# Nanobody recognition of a Peronospora belbahrii RxLR effector

The target is an RxLR effector protein from Peronospora belbahrii.

Target sequence: MDKMKKATEKLKEFGLEKIKIVDTLFKNQLFEKYESYMRSAFGSKSDMVIIKMLEDNLGDTIVAKQIAAGDELMAEWRTKQFKLWLIEGKQPDDVKSKSKTNAADELLKQVWRTYEIFHGKRKVT

Starting nanobody, numbered sequentially along the chain: QVQLQESGGGLVQAGGSLRLSCAASGSLRDDDFVGWYRQAPGKQREFVAISAYGLTRYAGSVKGRFTISRDNAKNTVYLQMNSLEPEDTAVYYCNVEIGYTDYWGQGTQVTVSA

Here is the predicted structure of the unmutated complex.
């Protein structure tokens, strides 16, 4: 419990919960410092806790769009987020429904379609 | 290349229990996705249980009766199946995802008689 509270405090200390420009969160130098702190605090589970902290403070679709806007190096973060979504029982239709605020939002459409493929692989195999 | 070998299947009467094991030839980490699926005769393979990062999720039909667990030191995944019903009769498959690659075992038969 104290670790999770401190993780939230550190996220806010670095201002990472307020980053709104797409494709800037994971490139922020303070994100690298946050990542180092979380690695020290949570070891091998750090990346999953980072995703959960970001989702809790920014929203899961905002985090997904930050990842989707990035380059190929972000593929690992996308897989980790989709694994978390699958474990939590999130359905592709849940992501599709959240994309309705702007029908022209191509990044969110990409997130939904990519998650649909990821989710479908688990059901057909 | 990771190979998976399931064991622990067999014939059991309704209400009984079985424990399935899945030995992996490679190292398993907490962040590796592990799971169990099953396929009954004439049906498509269906989800049973998955786990990653110490979190678990179960199909509704097995929740409360089945427990997935893992021992990373032994590179082994388990499925404890309690209160078995004839509807649980199927070939059970172990699945792990390592480095974006899915690996599957060859399956172990579980038969639950009335």
């Amino acid at each position: 419990m104290d670790k999770m509270k401190k993780a939230t405090e550190k996220l806010k200390e670095f201002g990472l919960e307020k980053i709104k420009i797409v494709d800037t969160l994971f490139k922020n130098q303070l994100f690298e410092k946050y990542e180092s702190y979380m690695r020290s605090a949570f070891g091998s589970k750090s990346d999953m806790v980072i995703i959960k902290m970001l989702e809790d403070n920014l929203g899961d679709t905002i985090v997904a769009k930050q990842i989707a806007a990035g380059d190929e190096l972000m593929a690992e973060w996308r897989t980790k987020q989709f694994k978390l979504w699958l474990i939590e029982g999130k359905q592709p239709d849940d992501v599709k429904s959240k994309s309705k605020t702007n029908a022209a939002d191509e990044l969110l459409k990409q997130v939904w379609r990519t998650y649909e493929i990821f989710h479908g692989k688990r059901k057909v195999t | 290349q990771v190979q998976l070998q399931e064991s622990g299947g067999g014939l059991v009467q309704a209400g009984g229990s079985l424990r399935l094991s899945c030995a992996a030839s490679g190292s398993l980490r907490d962040d590796d996705f592990v799971g169990w699926y099953r396929q009954a005769p004439g049906k498509q393979r269906e989800f049973v249980a998955i786990s990653a990062y110490g979190l678990t999720r179960y199909a509704g039909s097995v929740k409360g009766r089945f427990t997935i667990s893992r021992d990373n030191a032994k590179n082994t995944v388990y499925l404890q199946m309690n209160s078995l019903e004839p509807e649980d009769t199927a070939v059970y498959y172990c699945n792990v995802e390592i480095g974006y690659t899915d690996y599957w075992g060859q399956g172990t038969q579980v038969t639950v008689s009335a």

All structures and outcomes here are computed predictions, and none has been tested by experiment.

## F33W/Y100N

The first candidate, F33W/Y100N, is predicted to be damaging. In the starting binder, F33 of CDR1 rests against target K83, L86 and I87, while Y100 of CDR3 lies on target E76 and T79. The edited binder has no reliable placement. Tryptophan may crowd its site, or asparagine may cover too little surface; the pair cannot separate these effects. The starting design remains the parent, the best design so far.

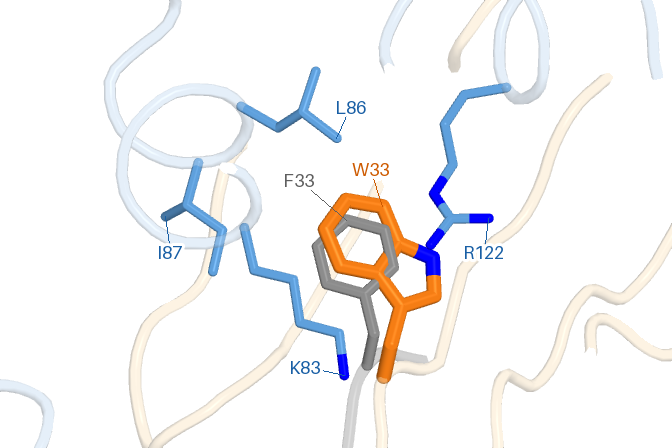
F33W beside target K83, L86, I87 and R122, with the old side chain gray, the new one orange and target residues blue. Only one of the repeated predictions is pictured each time, with dashes for its possible hydrogen bonds; the text follows the consensus of the predictions, so the two can differ.

## D31K

D31K, in CDR1, is predicted to be damaging and is dropped. The parent's D31 makes a backbone hydrogen bond to target K83, but with lysine the complex becomes uncertain. Since a backbone bond needs no particular side chain, the cause may be an altered loop shape or a positive charge brought near the target's lysines.

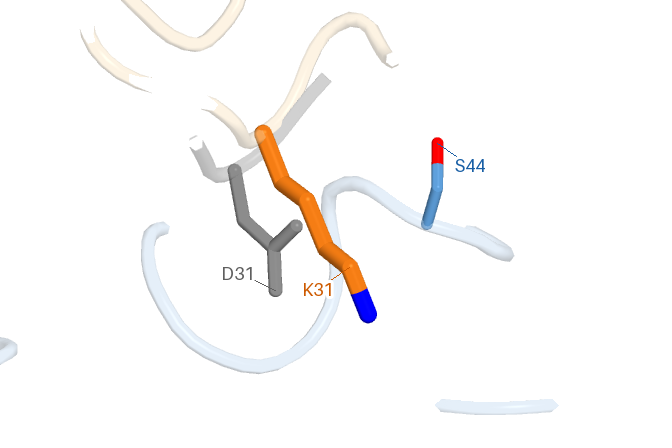
D31K beside target S44.

## E97D/Y100F

Together, the CDR3 edits E97D/Y100F are predicted to be damaging. Binder E97 forms a salt bridge with target R122, and aspartate keeps the charge on a shorter arm. Phenylalanine removes the hydroxyl from the ring lying on target E76 and T79. Both substitutions are conservative, yet no dependable pose emerges, and neither can be blamed alone. The parent stands.

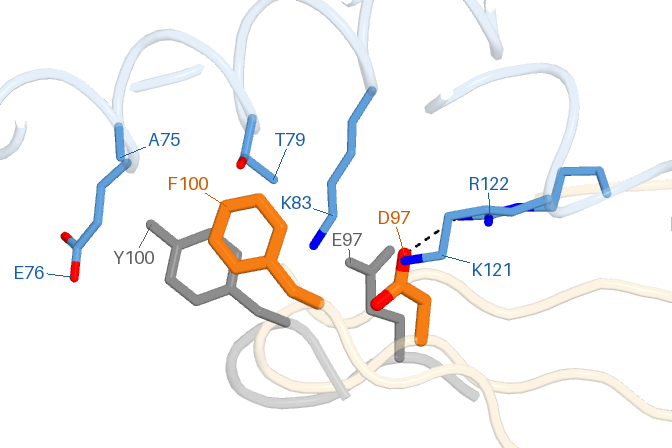
E97D/Y100F with target E76, T79, K83 and R122.

## Y53F

The prediction for Y53F, in CDR2, is advantageous. Tyrosine lies against target M48; phenylalanine keeps that contact and also reaches target K80 and K83. Methionine and the carbon stems of lysines offer a greasy surface, which plausibly suits a ring without a hydroxyl. This candidate becomes the parent.

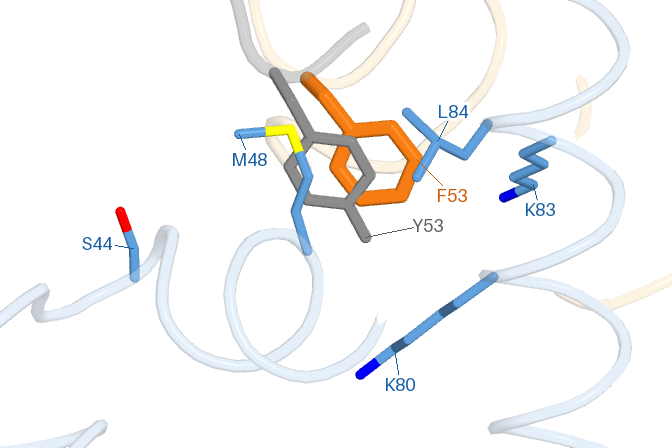
Y53F among target M48, K80, K83 and L84.

## D32N/A52I

D32N/A52I is predicted to be advantageous, and both edits carry forward. In CDR1, D32 only grazes target K83, and asparagine makes no lasting contact. In CDR2, A52 hardly reaches target I87, whereas isoleucine settles against both K83 and I87.

The surroundings adjust: binder E97 gains a salt bridge with target K83, while binder F33, I50 and F53 lose their packing on target I87, L86 and K80, respectively. Better filling at position 52 is an attractive explanation, although the charge removed at 32 may also matter.

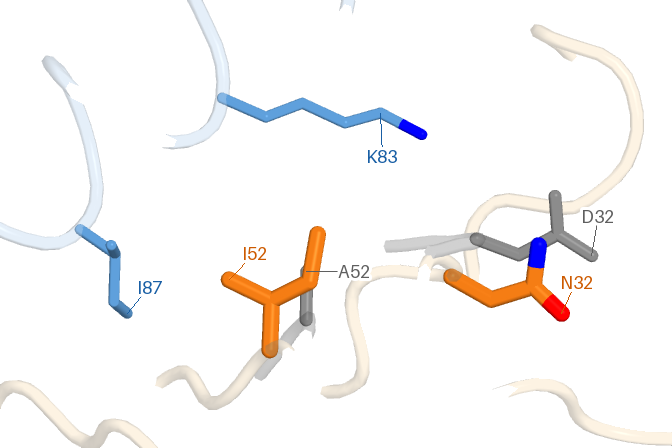
D32N/A52I near target K83 and I87.

## I50V/F53L

Combining I50V and F53L in CDR2 is predicted to be severely damaging. The parent's I50 lightly brushes target L86, I87, R122 and V124, and its F53 sits on target M48. With both side chains smaller, the binder finds no convincing pose. Lost nonpolar bulk is a possible cause, at either position. The parent is kept.

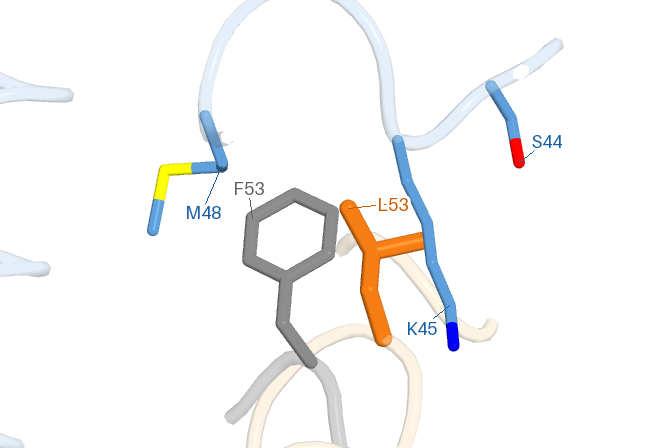
F53L beside target S44, K45 and M48.

## D102N

D102N, in CDR3, is predicted to be strongly damaging and is discarded. Aspartate forms a salt bridge with target R122, while the similarly sized but neutral asparagine holds no steady contact. Binder R57 also loses its hydrogen bonds to the backbone of target L86 and T125. Binder E97 takes up a salt bridge with R122 and binder F33 regains target I87, but these do not compensate. The negative charge at 102 appears important.

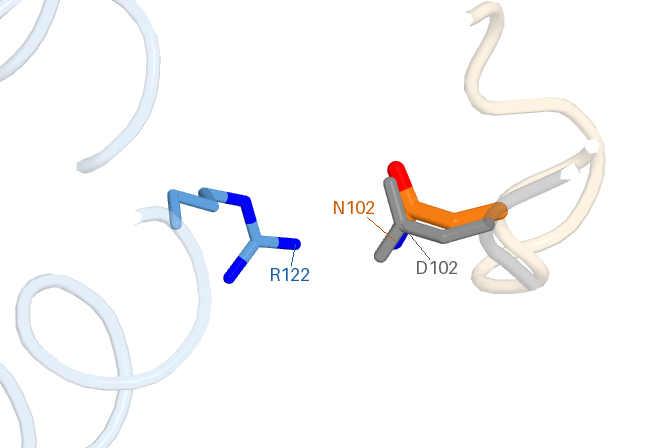
D102N beside target R122.

## I52L

Moving a side-chain branch with I52L is predicted to be damaging. Leucine keeps isoleucine's contacts with target K83 and I87 and adds M48. Binder F33, E97 and Y100 also gain contacts, with target I87, R122 and T79 respectively, while binder R57 loses its bond to the T125 backbone. These changes do not readily explain the result, though isoleucine's shape may fit CDR2 better. The parent retains I52.

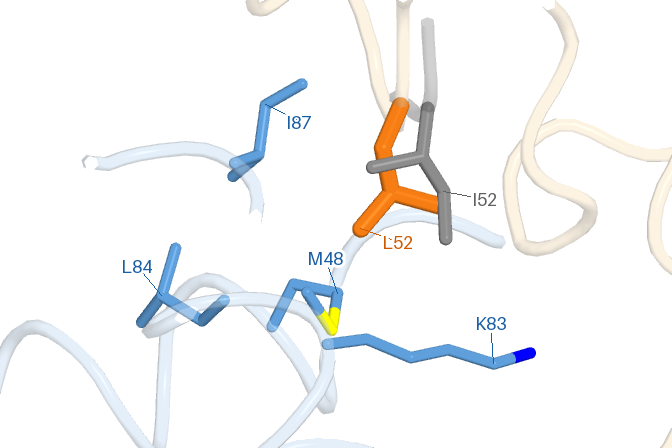
I52L with target M48, K83, L84 and I87.

## L55Y

For L55Y, in CDR2, the predicted effect is damaging. Both leucine and tyrosine lean on target I87, so the larger, more polar side chain wins no new partner. The contacts give no clear reason for the decline, and leucine stays.

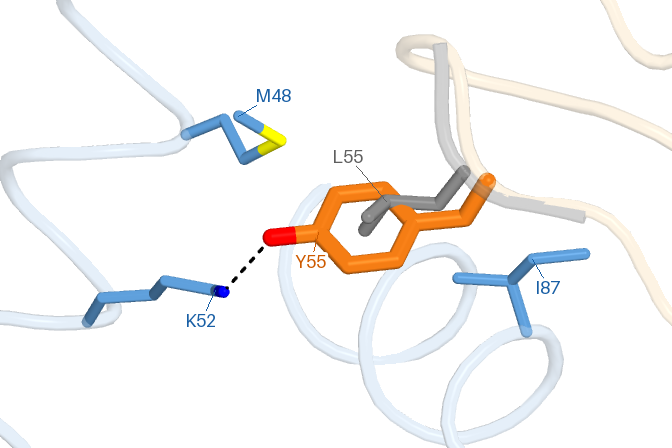
L55Y near target M48, K52 and I87.

## Y100L

Y100L is predicted to be tolerated, leaving the design about level with its parent. Tyrosine rests on target T79, whereas leucine only skims T79, K83 and F118. Binder R57 loses its bond to the target's T125 backbone. The ring at 100 seems dispensable, but with no gain the edit is not adopted.

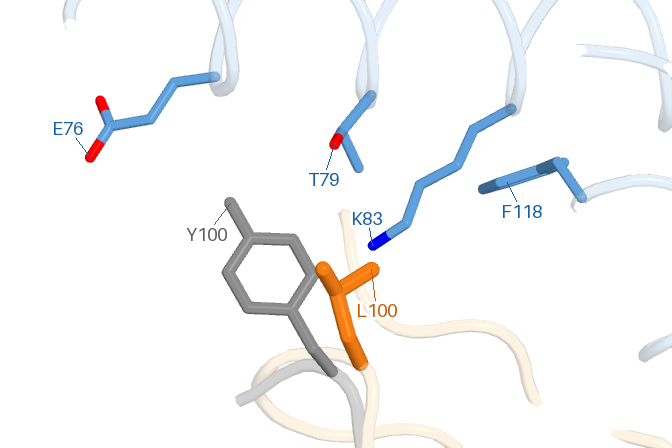
Y100L near target E76, T79, K83 and F118.

## F33L

F33L is predicted to be tolerated, with no real change. The parent's F33 now spans target K83, L86, F118 and R122; leucine retains only K83. Binder I50 picks up target L86 and binder Y100 picks up E76, while binder R57 loses its bond to the L86 backbone. Other residues may make up for the smaller side chain. The parent keeps F33.

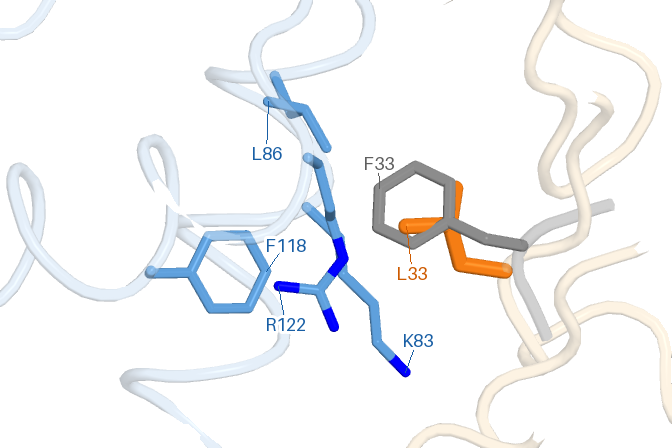
F33L with target K83, L86, F118 and R122.

## I52P

Proline in CDR2, I52P, is predicted to be highly damaging. It touches target K83 and I87 just as isoleucine does, and binder Y100 gains target E76. However, binder F33 and R57 both lose their hold on target L86. Proline restricts the backbone and lacks an amide hydrogen, so it may distort the loop. The edit is set aside.

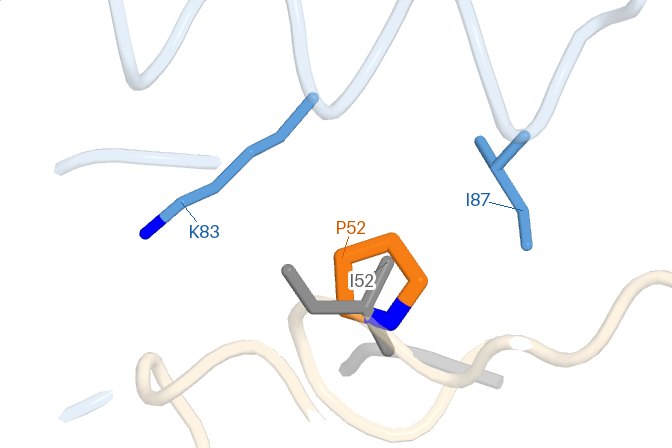
I52P beside target K83 and I87.

## S51W/D102W

The double edit S51W/D102W is predicted to be severely damaging, and the parent stands. A large ring replaces CDR2's S51, which scarcely meets target I87, and another replaces the aspartate paired with target R122. No trustworthy pose results. Losing that charge could be enough, judging from D102N, though crowding at 51 may contribute.

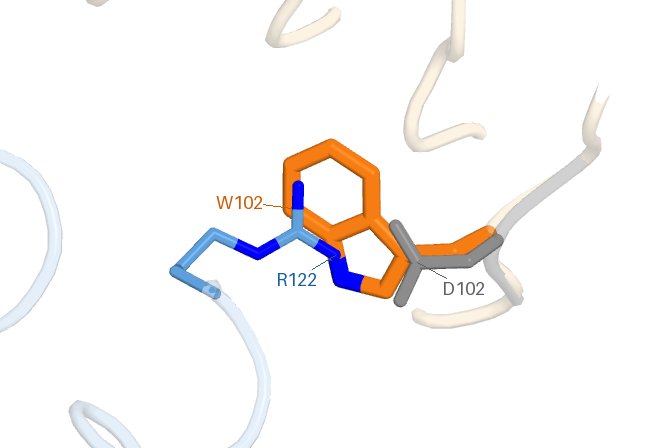
D102W beside target R122, with the variant laid onto the earlier design's pose.

## F33N

A strongly damaging outcome is predicted for F33N. The ring that covers target K83, L86, F118 and R122 gives way to a small polar amide, and the binder's placement becomes uncertain. Because leucine is tolerated here, the likely need is nonpolar surface more than aromaticity. F33 stays.

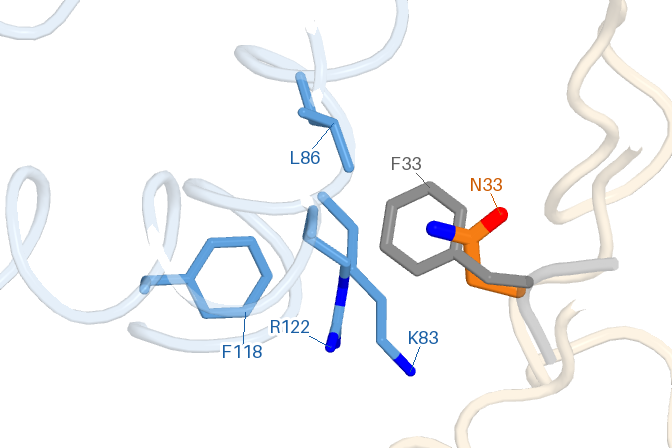
F33N with target K83, L86, F118 and R122.

## D30L/Y100G

D30L/Y100G is predicted to be advantageous and becomes the parent. In CDR1, D30 only brushes target S44 and K45, whereas leucine lies against K45, probably along its carbon stem. In CDR3, glycine gives up tyrosine's contact with target T79, consistent with that ring being dispensable. The gain could come from the new packing, from a more flexible CDR3, or from both.

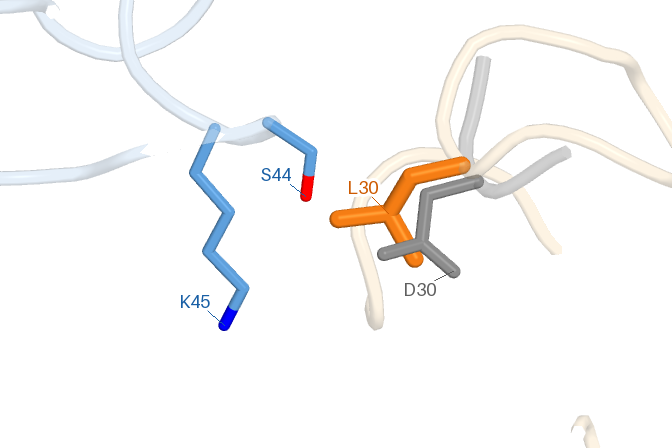
D30L beside target S44 and K45.

## D31W/I52D

Pairing D31W with I52D is predicted to be very damaging. Tryptophan adds bulk where the binder makes a backbone hydrogen bond to target K83, and aspartate puts a charge where isoleucine meets target K83 and I87. The complex has no well-defined pose. A carboxylate against nonpolar I87 is probably costly, but the edits are not separated, and neither is kept.

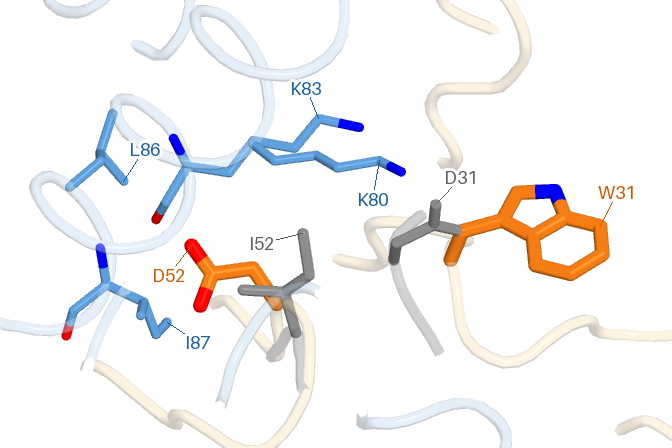
D31W/I52D near target K80, K83, L86 and I87, with the variant laid onto the earlier design's pose.

## F53W

Enlarging the CDR2 ring with F53W is predicted to be advantageous. In the current parent, phenylalanine contacts target M48, K83 and L84. Tryptophan preserves these and extends to K80. As with Y53F, the result suggests that this patch favors a broad, largely nonpolar ring. The candidate is the new parent.

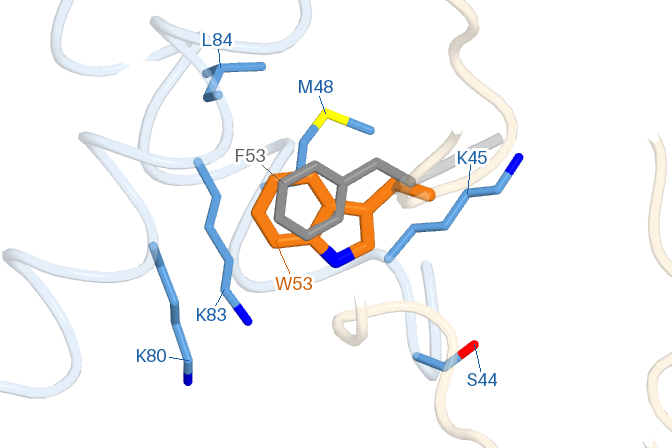
F53W among target M48, K80, K83 and L84.

## F33L with W53

On the updated parent, F33L is again predicted to be tolerated, neither helping nor hurting. Phenylalanine's packing on target K83, L86, F118 and R122 dwindles to glancing contacts with K83, L86 and R122. Binder R57 loses its bond to the L86 backbone, and binder E97 its packing on R122. Binder I50 now presses on target L86, I87 and V124, perhaps compensating. F33 is retained.

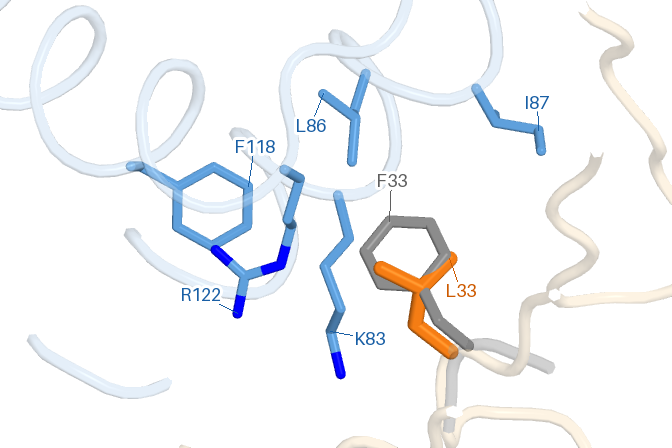
F33L with target K83, L86, I87, F118 and R122.

## F33Q

F33Q is predicted to be severely damaging. Glutamine sustains none of the ring's contacts with target K83, L86, F118 and R122, and the binder shifts position. Target R122 loses both its packing with binder E97 and its salt bridge with binder D102. As with asparagine, a polar amide seems unable to anchor this site, and the parent is kept.

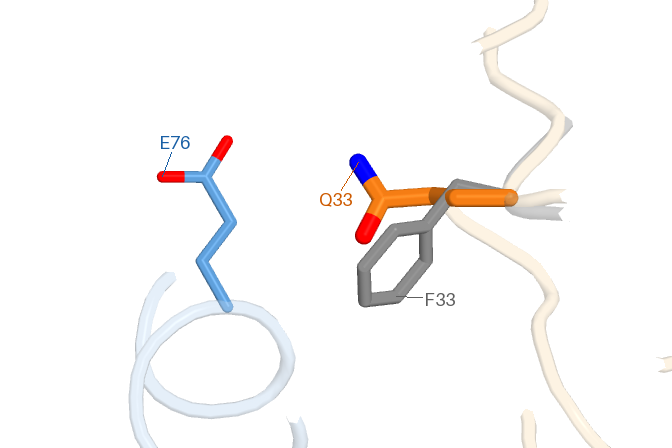
F33Q near target E76, with the old binder laid onto the new pose.

## What the target favors

The best design carries D30L/D32N/A52I/Y53W/Y100G. It is predicted to be far better than the start, with a confidently modelled interface.

Its sequence: QVQLQESGGGLVQAGGSLRLSCAASGSLRLDNFVGWYRQAPGKQREFVAISIWGLTRYAGSVKGRFTISRDNAKNTVYLQMNSLEPEDTAVYYCNVEIGGTDYWGQGTQVTVSA

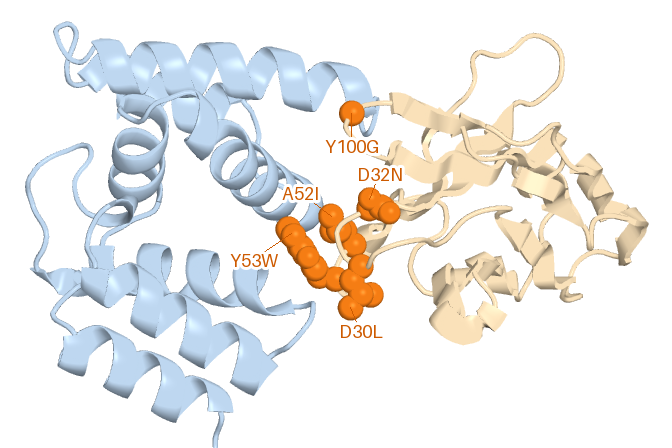
The whole final complex, with the target pale blue, the binder pale orange and side chains that differ from the start as orange spheres.

The predictions favor nonpolar side chains over the target's helical surface around K83 and I87. Binder position 33 needs a hydrophobic residue, with phenylalanine or leucine both serving. Isoleucine is preferred at 52, leucine at 55, and tryptophan at 53, where it covers target M48, K80, K83 and L84. Leucine at 30 and glycine at 100 are favored as a pair.

Polar contacts complete the modelled interface. Binder D102 pairs with target R122 and binder E97 with target K83, and the evidence for keeping an acid is clearest at 102. Binder Y37 and N95 also hydrogen-bond to R122, while binder D31 makes its backbone bond to K83. Binder R57 bonds to the target's L86 backbone and, with binder F47, covers target V124.

The predictions argue against polar amides at 33, lysine at 31, leucine or proline at 52, tyrosine at 55, shrinking 50 and 53 together, and removing the negative charge at 102.